# Designing a minibinder for Stage V sporulation protein G

Our target is the bacterial Stage V sporulation protein G.

Here is its sequence: MQVTSVKVTKISGKGSFKGYAEVVLDNCFVVENIRIFERDGRFMLAFPSRKTKGGKFINVAHPINNETREMITEAVKKCC

And here is the minibinder we start from: GKVDDLKDKAFDKIKKGVSKKVLKKLKKQAKKSEDPDFKLALNALIDAIEDGGEYFEEVAMSTMNFLAQLHPKEAIKIFNIILNQ

Co-folded model of the target and the binder:
């Protein structure tokens, strides 16, 4: 599985939250609303989640292993 | 599970406001953390709480989810601090 496209939308601000990413996997699947955090050269991606009517958070789309999470993170980092 | 339930309660508490004492405890935890990803996420949460702004809820939700997924046991400590426990 490969990241085949990345779109980064940066926001202005003081904190470590830098903006949003969209990634296309294998030219056929997009994950939107990925949040980009950066501090001291270290990058972290927070993957999309939603809040239920009961106030709980559930994941919408996210990597389930560190290899995949790091591969996506590096692809997004290269576009920042 | 327990970490997710505490996360949801802590998020509701943050929306209502947390004390300066709670913020100081969170900052101490961020300094003590040996995991740079956990430290980054916790500092992002602290920044969102202090500054507020239009991205407040989105940043708080995202960082708390990340903390709970990365280190559930350490995230429980963070959420209990927010809940003042």
């Amino acid at each position: 599985m490969q990241v085949t496209s990345v779109k980064v939308t940066k926001i202005s601000g003081k904190g470590s939250f830098k903006g949003y990413a969209e990634v296309v996997l294998d030219n056929c699947f997009v994950v939107e609303n990925i949040r980009i955090f950066e501090r001291d050269g270290r990058f972290m991606l927070a993957f999309p989640s939603r809040k239920t009517k009961g106030g709980k958070f559930i994941n919408v789309a996210h990597p389930i292993n560190n290899e995949t999470r790091e591969m996506i993170t590096e692809a997004v980092k290269k576009c920042c | 599970g327990k970490v997710d339930d505490l996360k949801d309660k802590a998020f509701d508490k943050i929306k209502k406001g947390v004390s300066k004492k709670v913020l100081k405890k969170l900052k101490k935890q961020a300094k003590k953390s040996e995991d740079p990803d956990f430290k980054l996420a916790l500092n992002a949460l602290i920044d969102a709480i202090e500054d507020g702004g239009e991205y407040f809820e989105e940043v708080a939700m995202s960082t708390m989810n990340f903390l709970a997924q990365l280190h559930p046991k350490e995230a429980i400590k963070i959420f209990n601090i927010i809940l003042n426990q």

Every structure and binding change you will hear about is a computer's prediction, not a measurement.

## 1. E58→D

We begin on helix 4 of the binder, where E58 lies against the target's Y20 and R35, with a hydrogen bond to the first and a salt bridge to the second. We shorten it with E58→D. The predicted grip stays about as it was.

Aspartate gives up the packing but keeps both polar links, so the extra length seems to add little. We keep E58.

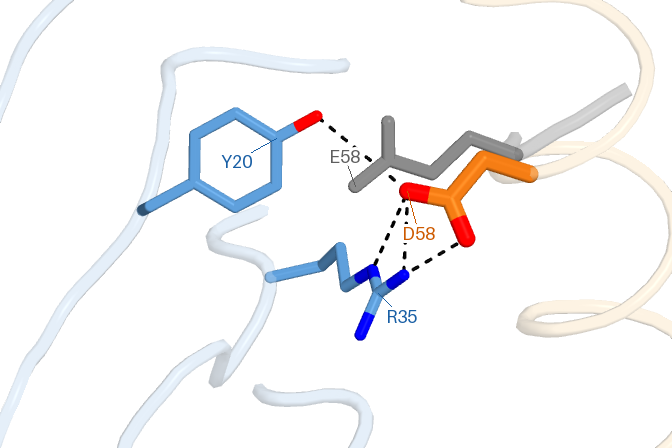
E58→D beside the target's Y20 and R35, with the old side chain gray, the new one orange and target residues blue. Only one of the repeated predictions is pictured each time, with dashes for its possible hydrogen bonds; a bond that most other predictions lack is treated as absent in the text.

## 2. D8→Q

Over on helix 1, the binder's D8 rests against the target's K56. D8→Q brings no real change in computed affinity.

Glutamine rests on the same lysine, which suggests that a negative charge is optional here. D8 stays.

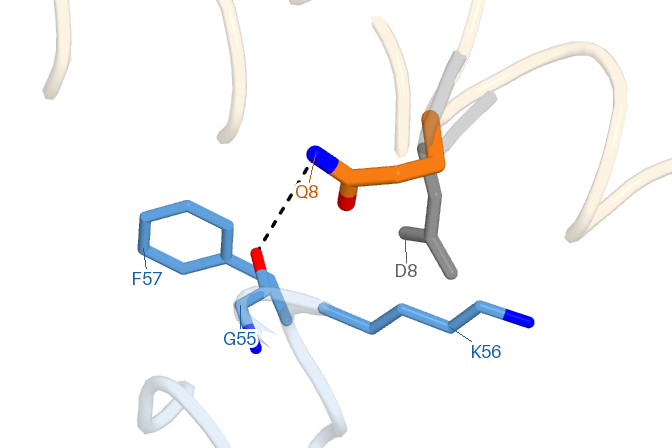
D8→Q with the target's G55, K56 and F57.

## 3. N43→H

On helix 3, the binder's N43 leans on the target's R39. We check N43→H in the model, and it looks like a wash.

The histidine ring meets the same arginine and apparently offers nothing extra. We still have our starting design.

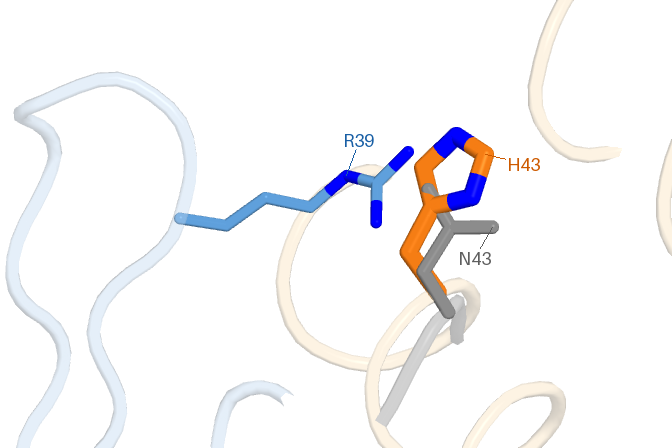
N43→H next to the target's R39.

## 4. L70→Q

The binder's L70, on helix 4, has no lasting contact with the target. Modelled in the complex, the L70→Q variant is seemingly a stronger binder.

Glutamine lies against the target's R69 and hydrogen-bonds to it. An amide can accept a hydrogen bond from arginine, which leucine's side chain cannot do, and that probably explains the gain. This becomes the best design so far.

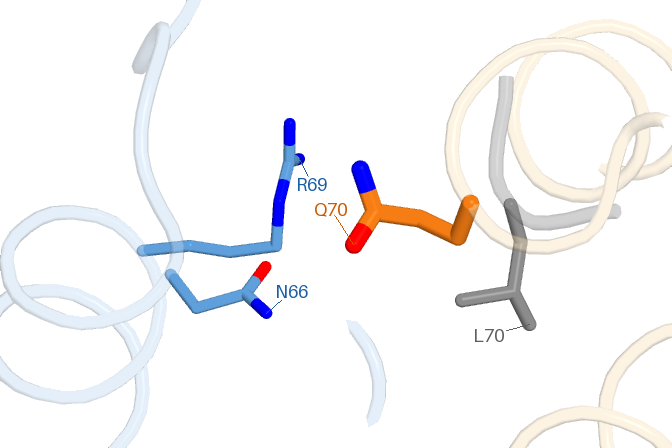
L70→Q with the target's N66 and R69.

## 5. K7→R

Back on helix 1, the binder's K7 only grazes the target's F57. We make K7→R, and the predicted grip tightens.

Arginine settles against F57, plausibly because its flat, charged tip suits an aromatic ring. Other binder residues join in: N65 also meets F57, while F11 packs against the target's K51 and D12 forms a salt bridge with it. We carry R7 forward.

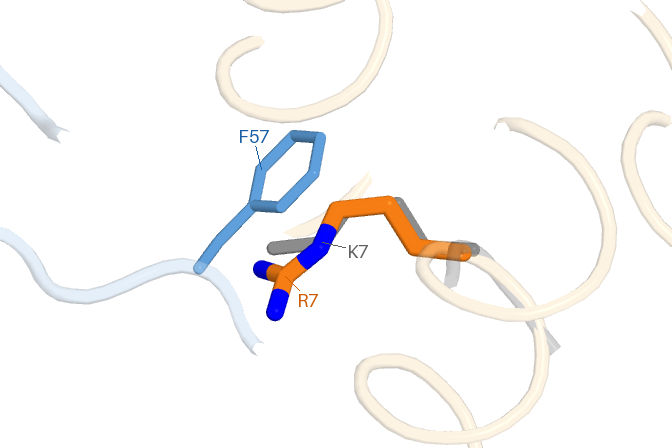
K7→R beside the target's F57.

## 6. F66→K

The binder's F66, on helix 4, sits against the target's M44. For F66→K, the model gives a loss in affinity.

Lysine still touches M44 and even hydrogen-bonds to the backbone of the target's L45, but it brings a positive charge close to the target's R69. Despite new contacts elsewhere, the binder's R7 and F11 both come off F57. Losing the ring and adding repulsion probably both hurt, so we keep F66.

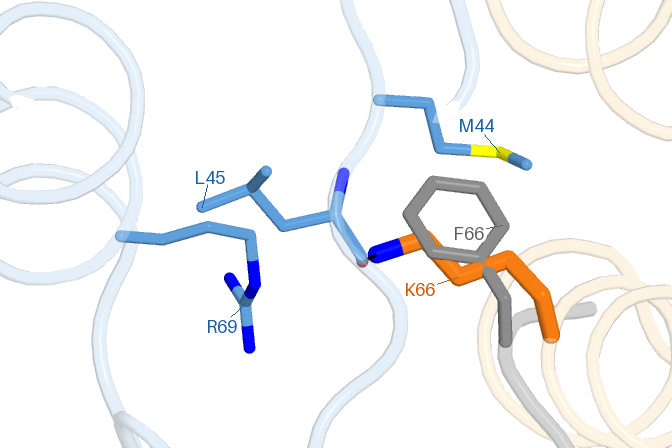
F66→K among the target's M44, L45 and R69.

## 7. P36→M

On helix 3, the binder's P36 touches the target's R42. In the calculation, P36→M looks like an even trade.

Methionine touches the same arginine and finds no new partner for its longer chain. Proline stays.

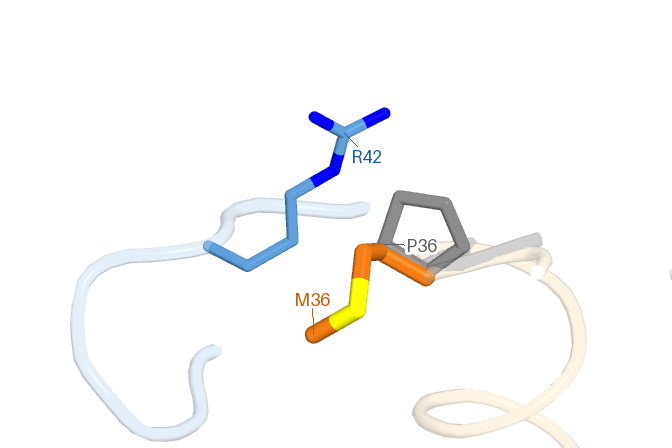
P36→M next to the target's R42.

## 8. L40→A

A turn further along, the binder's L40 nestles among the target's F37, R39, R42 and M44. The L40→A variant is predicted to be a weaker binder.

Alanine no longer reaches F37. Its neighbours suffer too, as the binder's A41 leaves M44 and A44 leaves F37. New hydrogen bonds elsewhere don't make up for it, so leucine's bulk seems to help seat this helix. We keep it.

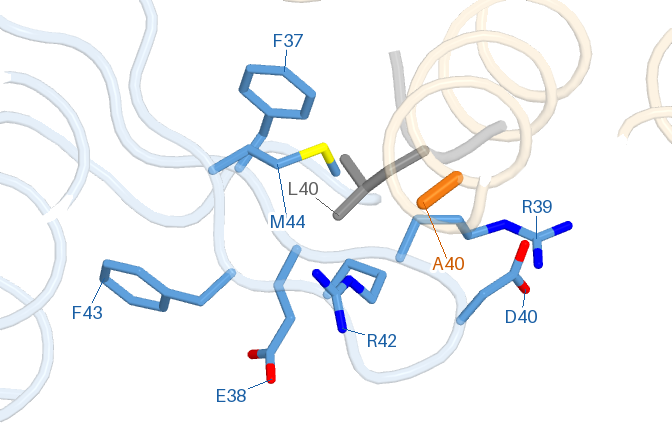
L40→A with the target's F37, R39, R42 and M44.

## 9. N43→Q

We return to the binder's N43, which leans on the target's R39, and this time try N43→Q. The modelled hold on the target gets tighter.

Glutamine has the same partner, but the binder's L40 now also reaches the target's E38 and F43, while the binder's D37 loses its salt bridge to R42. Perhaps the longer, flexible amide lets the helix settle differently, though the contacts don't clearly explain the gain. Q43 joins the best design so far.

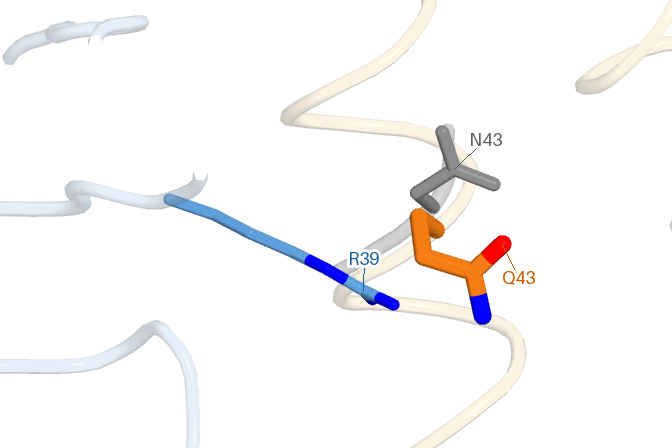
N43→Q beside the target's R39.

## 10. I14→V/E58→V/F66→Y

Now we make three mutations together, I14→V/E58→V/F66→Y. The binder's I14, on helix 1, has no stable target contact, E58 has its polar links to the target's Y20 and R35, and F66 sits on the target's M44. The result is a gain in predicted affinity.

V14 stays clear of the target, and Y66 keeps a ring on M44. V58 trades the polar links for nonpolar packing against the target's F17 and R35, and the binder's D37 regains its salt bridge. We can't credit any single mutation, but the acid at 58 appears dispensable in this combination. All three go forward.

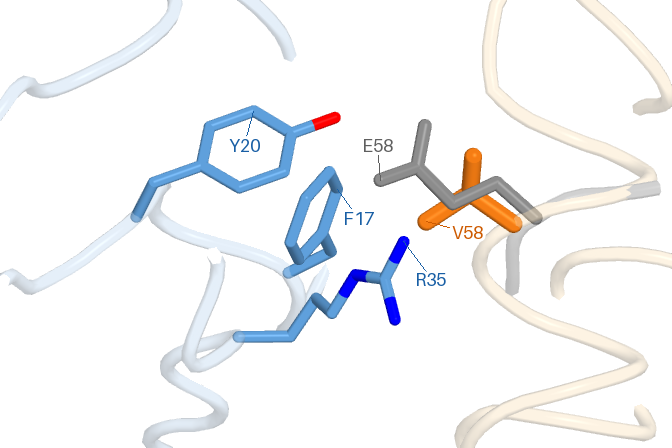
E58→V with the target's F17, Y20 and R35.

## 11. M61→F/S62→A/Q69→M

On the binder's helix 4, M61 lies against the target's R50 and F57, S62 touches F37, and Q69 hydrogen-bonds to N59. We check M61→F/S62→A/Q69→M computationally, and it looks like a downgrade.

F61 spreads onto the target's S49 and K51 as well, A62 stays on F37, and M69 touches N59 and H62 without the hydrogen bond. That lost bond may matter, but we can't separate the three effects. Notice that touching more of the target is no guarantee of improvement. We keep none of them.

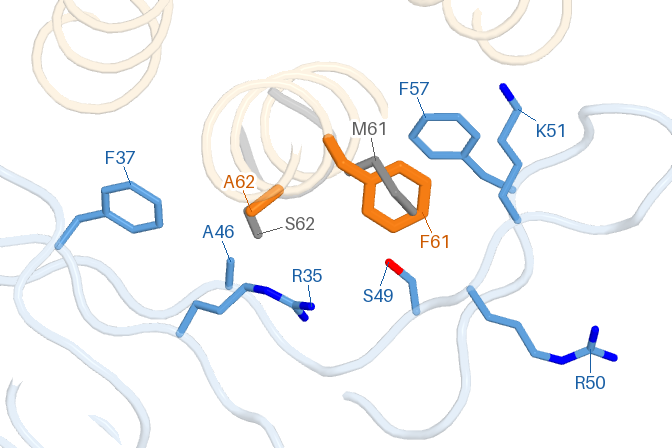
M61→F/S62→A with the target's F37, S49, R50, K51 and F57.

## 12. P36→Q/L40→W/Q70→M

Here the binder's P36 touches the target's R42, L40 sits among R39, R42 and M44, and Q70 hydrogen-bonds to R69. The P36→Q/L40→W/Q70→M variant, as modelled, is a far weaker binder.

Q36 hardly reaches R42, and M70 touches R69 but loses the hydrogen bond. Tryptophan adds the target's F37 and E38 and bonds to the backbone of R39, yet the binder's A41 and A44 lose contact, just as with alanine at 40. The big ring may prop the helix away, although the blame could be shared. We drop all three.

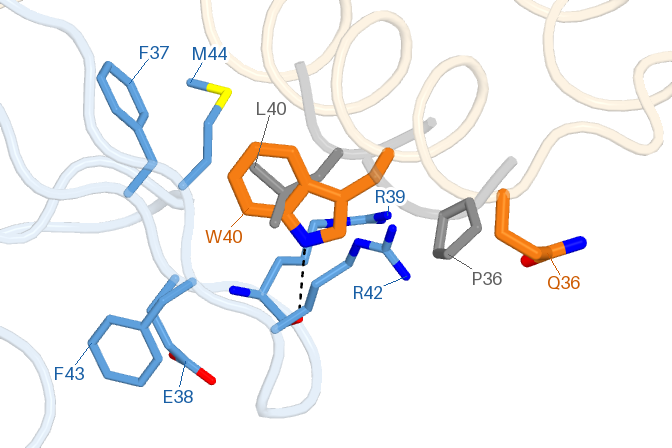
L40→W/P36→Q with the target's F37, E38, R39, R42 and M44.

## 13. S62→F

The binder's S62 is a small residue facing the target's F37. We make S62→F, and the predicted grip loosens drastically.

The model can't place this binder with confidence, so we have no new contacts to read. Most likely there is no room for a ring where helix 4 meets the target's strands. Serine stays.

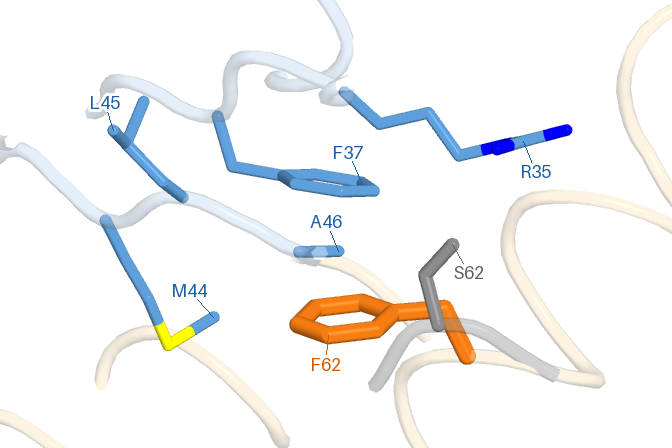
S62→F with the target's R35, F37, M44, L45 and A46.

## 14. Y66→L

The binder's Y66 holds its ring against the target's M44. For Y66→L, we get a large loss in computed affinity.

Leucine touches M44 and the target's A46, but farther off, the binder's D8, F11 and V58 lose contact with G55, K51 and F17, respectively. Leucine is uncharged, so taken with the lysine result, this suggests that the aromatic ring itself matters. We keep tyrosine.

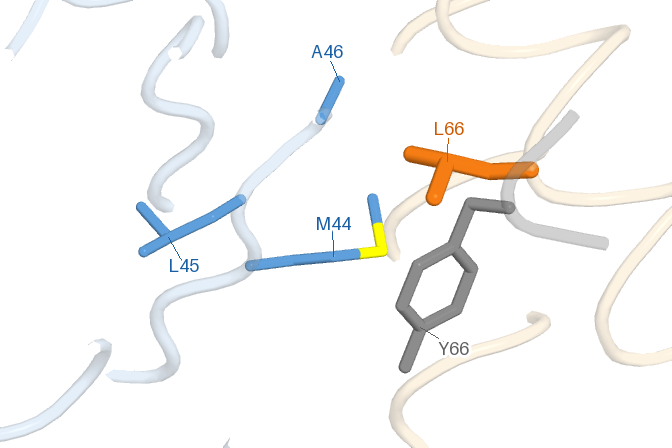
Y66→L beside the target's M44, L45 and A46.

## 15. D8→T

In the best design so far, the binder's D8 touches the target's G55 and K56. We put D8→T through the model, and it looks like a step down.

Threonine hydrogen-bonds to the backbone of G55 but lets go of K56, and the binder's F11 slips off K51. Aspartate and glutamine both reached K56, so that contact may be worth more than the hydrogen bonds gained here and nearby. D8 remains.

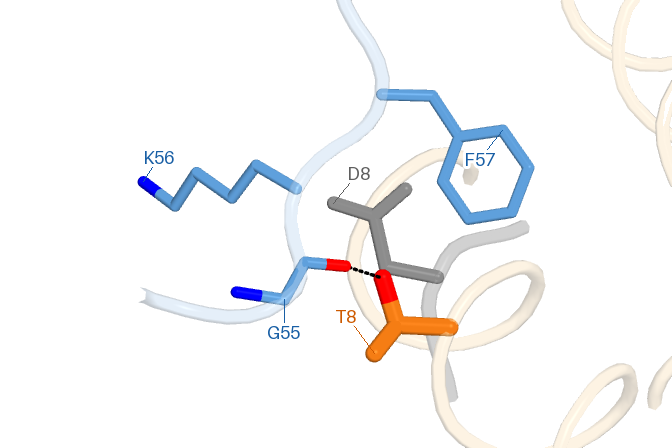
D8→T with the target's G55, K56 and F57.

## 16. R7→K/Q43→N/Q70→L

The binder's R7 lies on the target's F57, Q43 leans on R39, and Q70 hydrogen-bonds to R69. With R7→K/Q43→N/Q70→L, all three return to their starting residues. In the modelled complex, this is seemingly a much weaker binder.

K7 bonds to the backbone of F57 in place of the packing, N43 still meets R39, and L70 touches R69 with no hydrogen bond. The binder's F11 and D12 both lose the target's K51. We can't divide up the loss, but it agrees with the separate gains we saw earlier. R7, Q43 and Q70 stay.

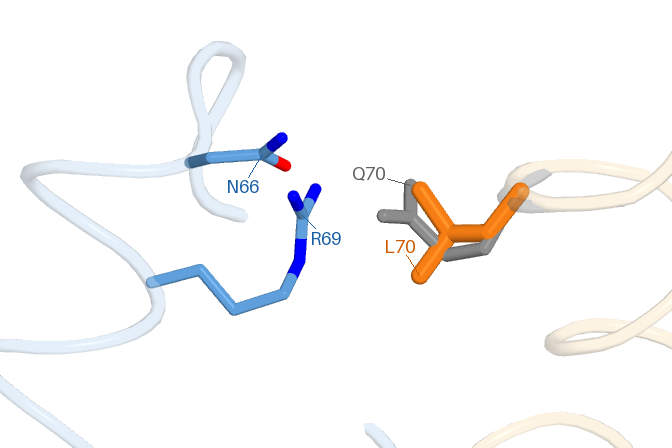
Q70→L with the target's N66 and R69.

## 17. M61→I

The binder's M61 reaches both R50 and F57 on the target. We make M61→I, and the predicted hold loosens.

Isoleucine keeps F57 but loses R50. Phenylalanine kept both and still belonged to a losing combination, so my tentative reading is that methionine's flexible, unbranched chain fits best. We keep M61.

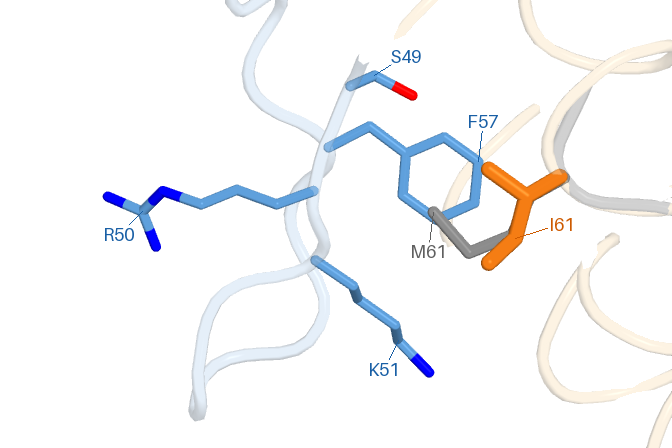
M61→I among the target's S49, R50, K51 and F57.

## What this target wants

Our overall best is design 10, which carries K7→R/I14→V/N43→Q/E58→V/F66→Y/L70→Q. It is predicted to bind far better than the starting design, and the model is confident of its interface.

Here is its sequence: GKVDDLRDKAFDKVKKGVSKKVLKKLKKQAKKSEDPDFKLALQALIDAIEDGGEYFEVVAMSTMNYLAQQHPKEAIKIFNIILNQ

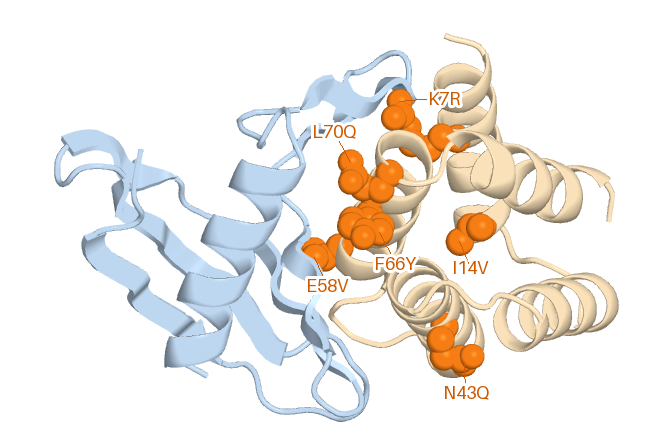
The whole final complex, with the target pale blue, the binder pale orange and the side chains that differ from the start as orange spheres.

So what do the predictions favor? At the centre, they favor close, mostly nonpolar packing on the target's F17, F37 and M44. On the binder, that means an aromatic ring at 66, a mid-sized leucine at 40 and a small residue at 62, supported by A41, A44, Y55, V58, V59 and T63.

Around the target's F57 and K51, they favor arginine at binder position 7 and methionine at 61, along with F11 and D12, and a residue at 8 that reaches the target's K56. Watch F11 in particular, because it comes off K51 in many of the designs that fare worse. Toward the edges, they favor glutamine at 43 against the target's R39 and at 70 bonded to the target's R69. The binder's Q69 may be worth keeping for its bond to N59, while position 36 accepts methionine as readily as proline.

They argue against bulk at 62, lysine or leucine at 66, alanine and perhaps tryptophan at 40, threonine at 8 and isoleucine at 61. Above all, the predictions favor side chains that fit their own spot while leaving the rest of the binder seated on the target.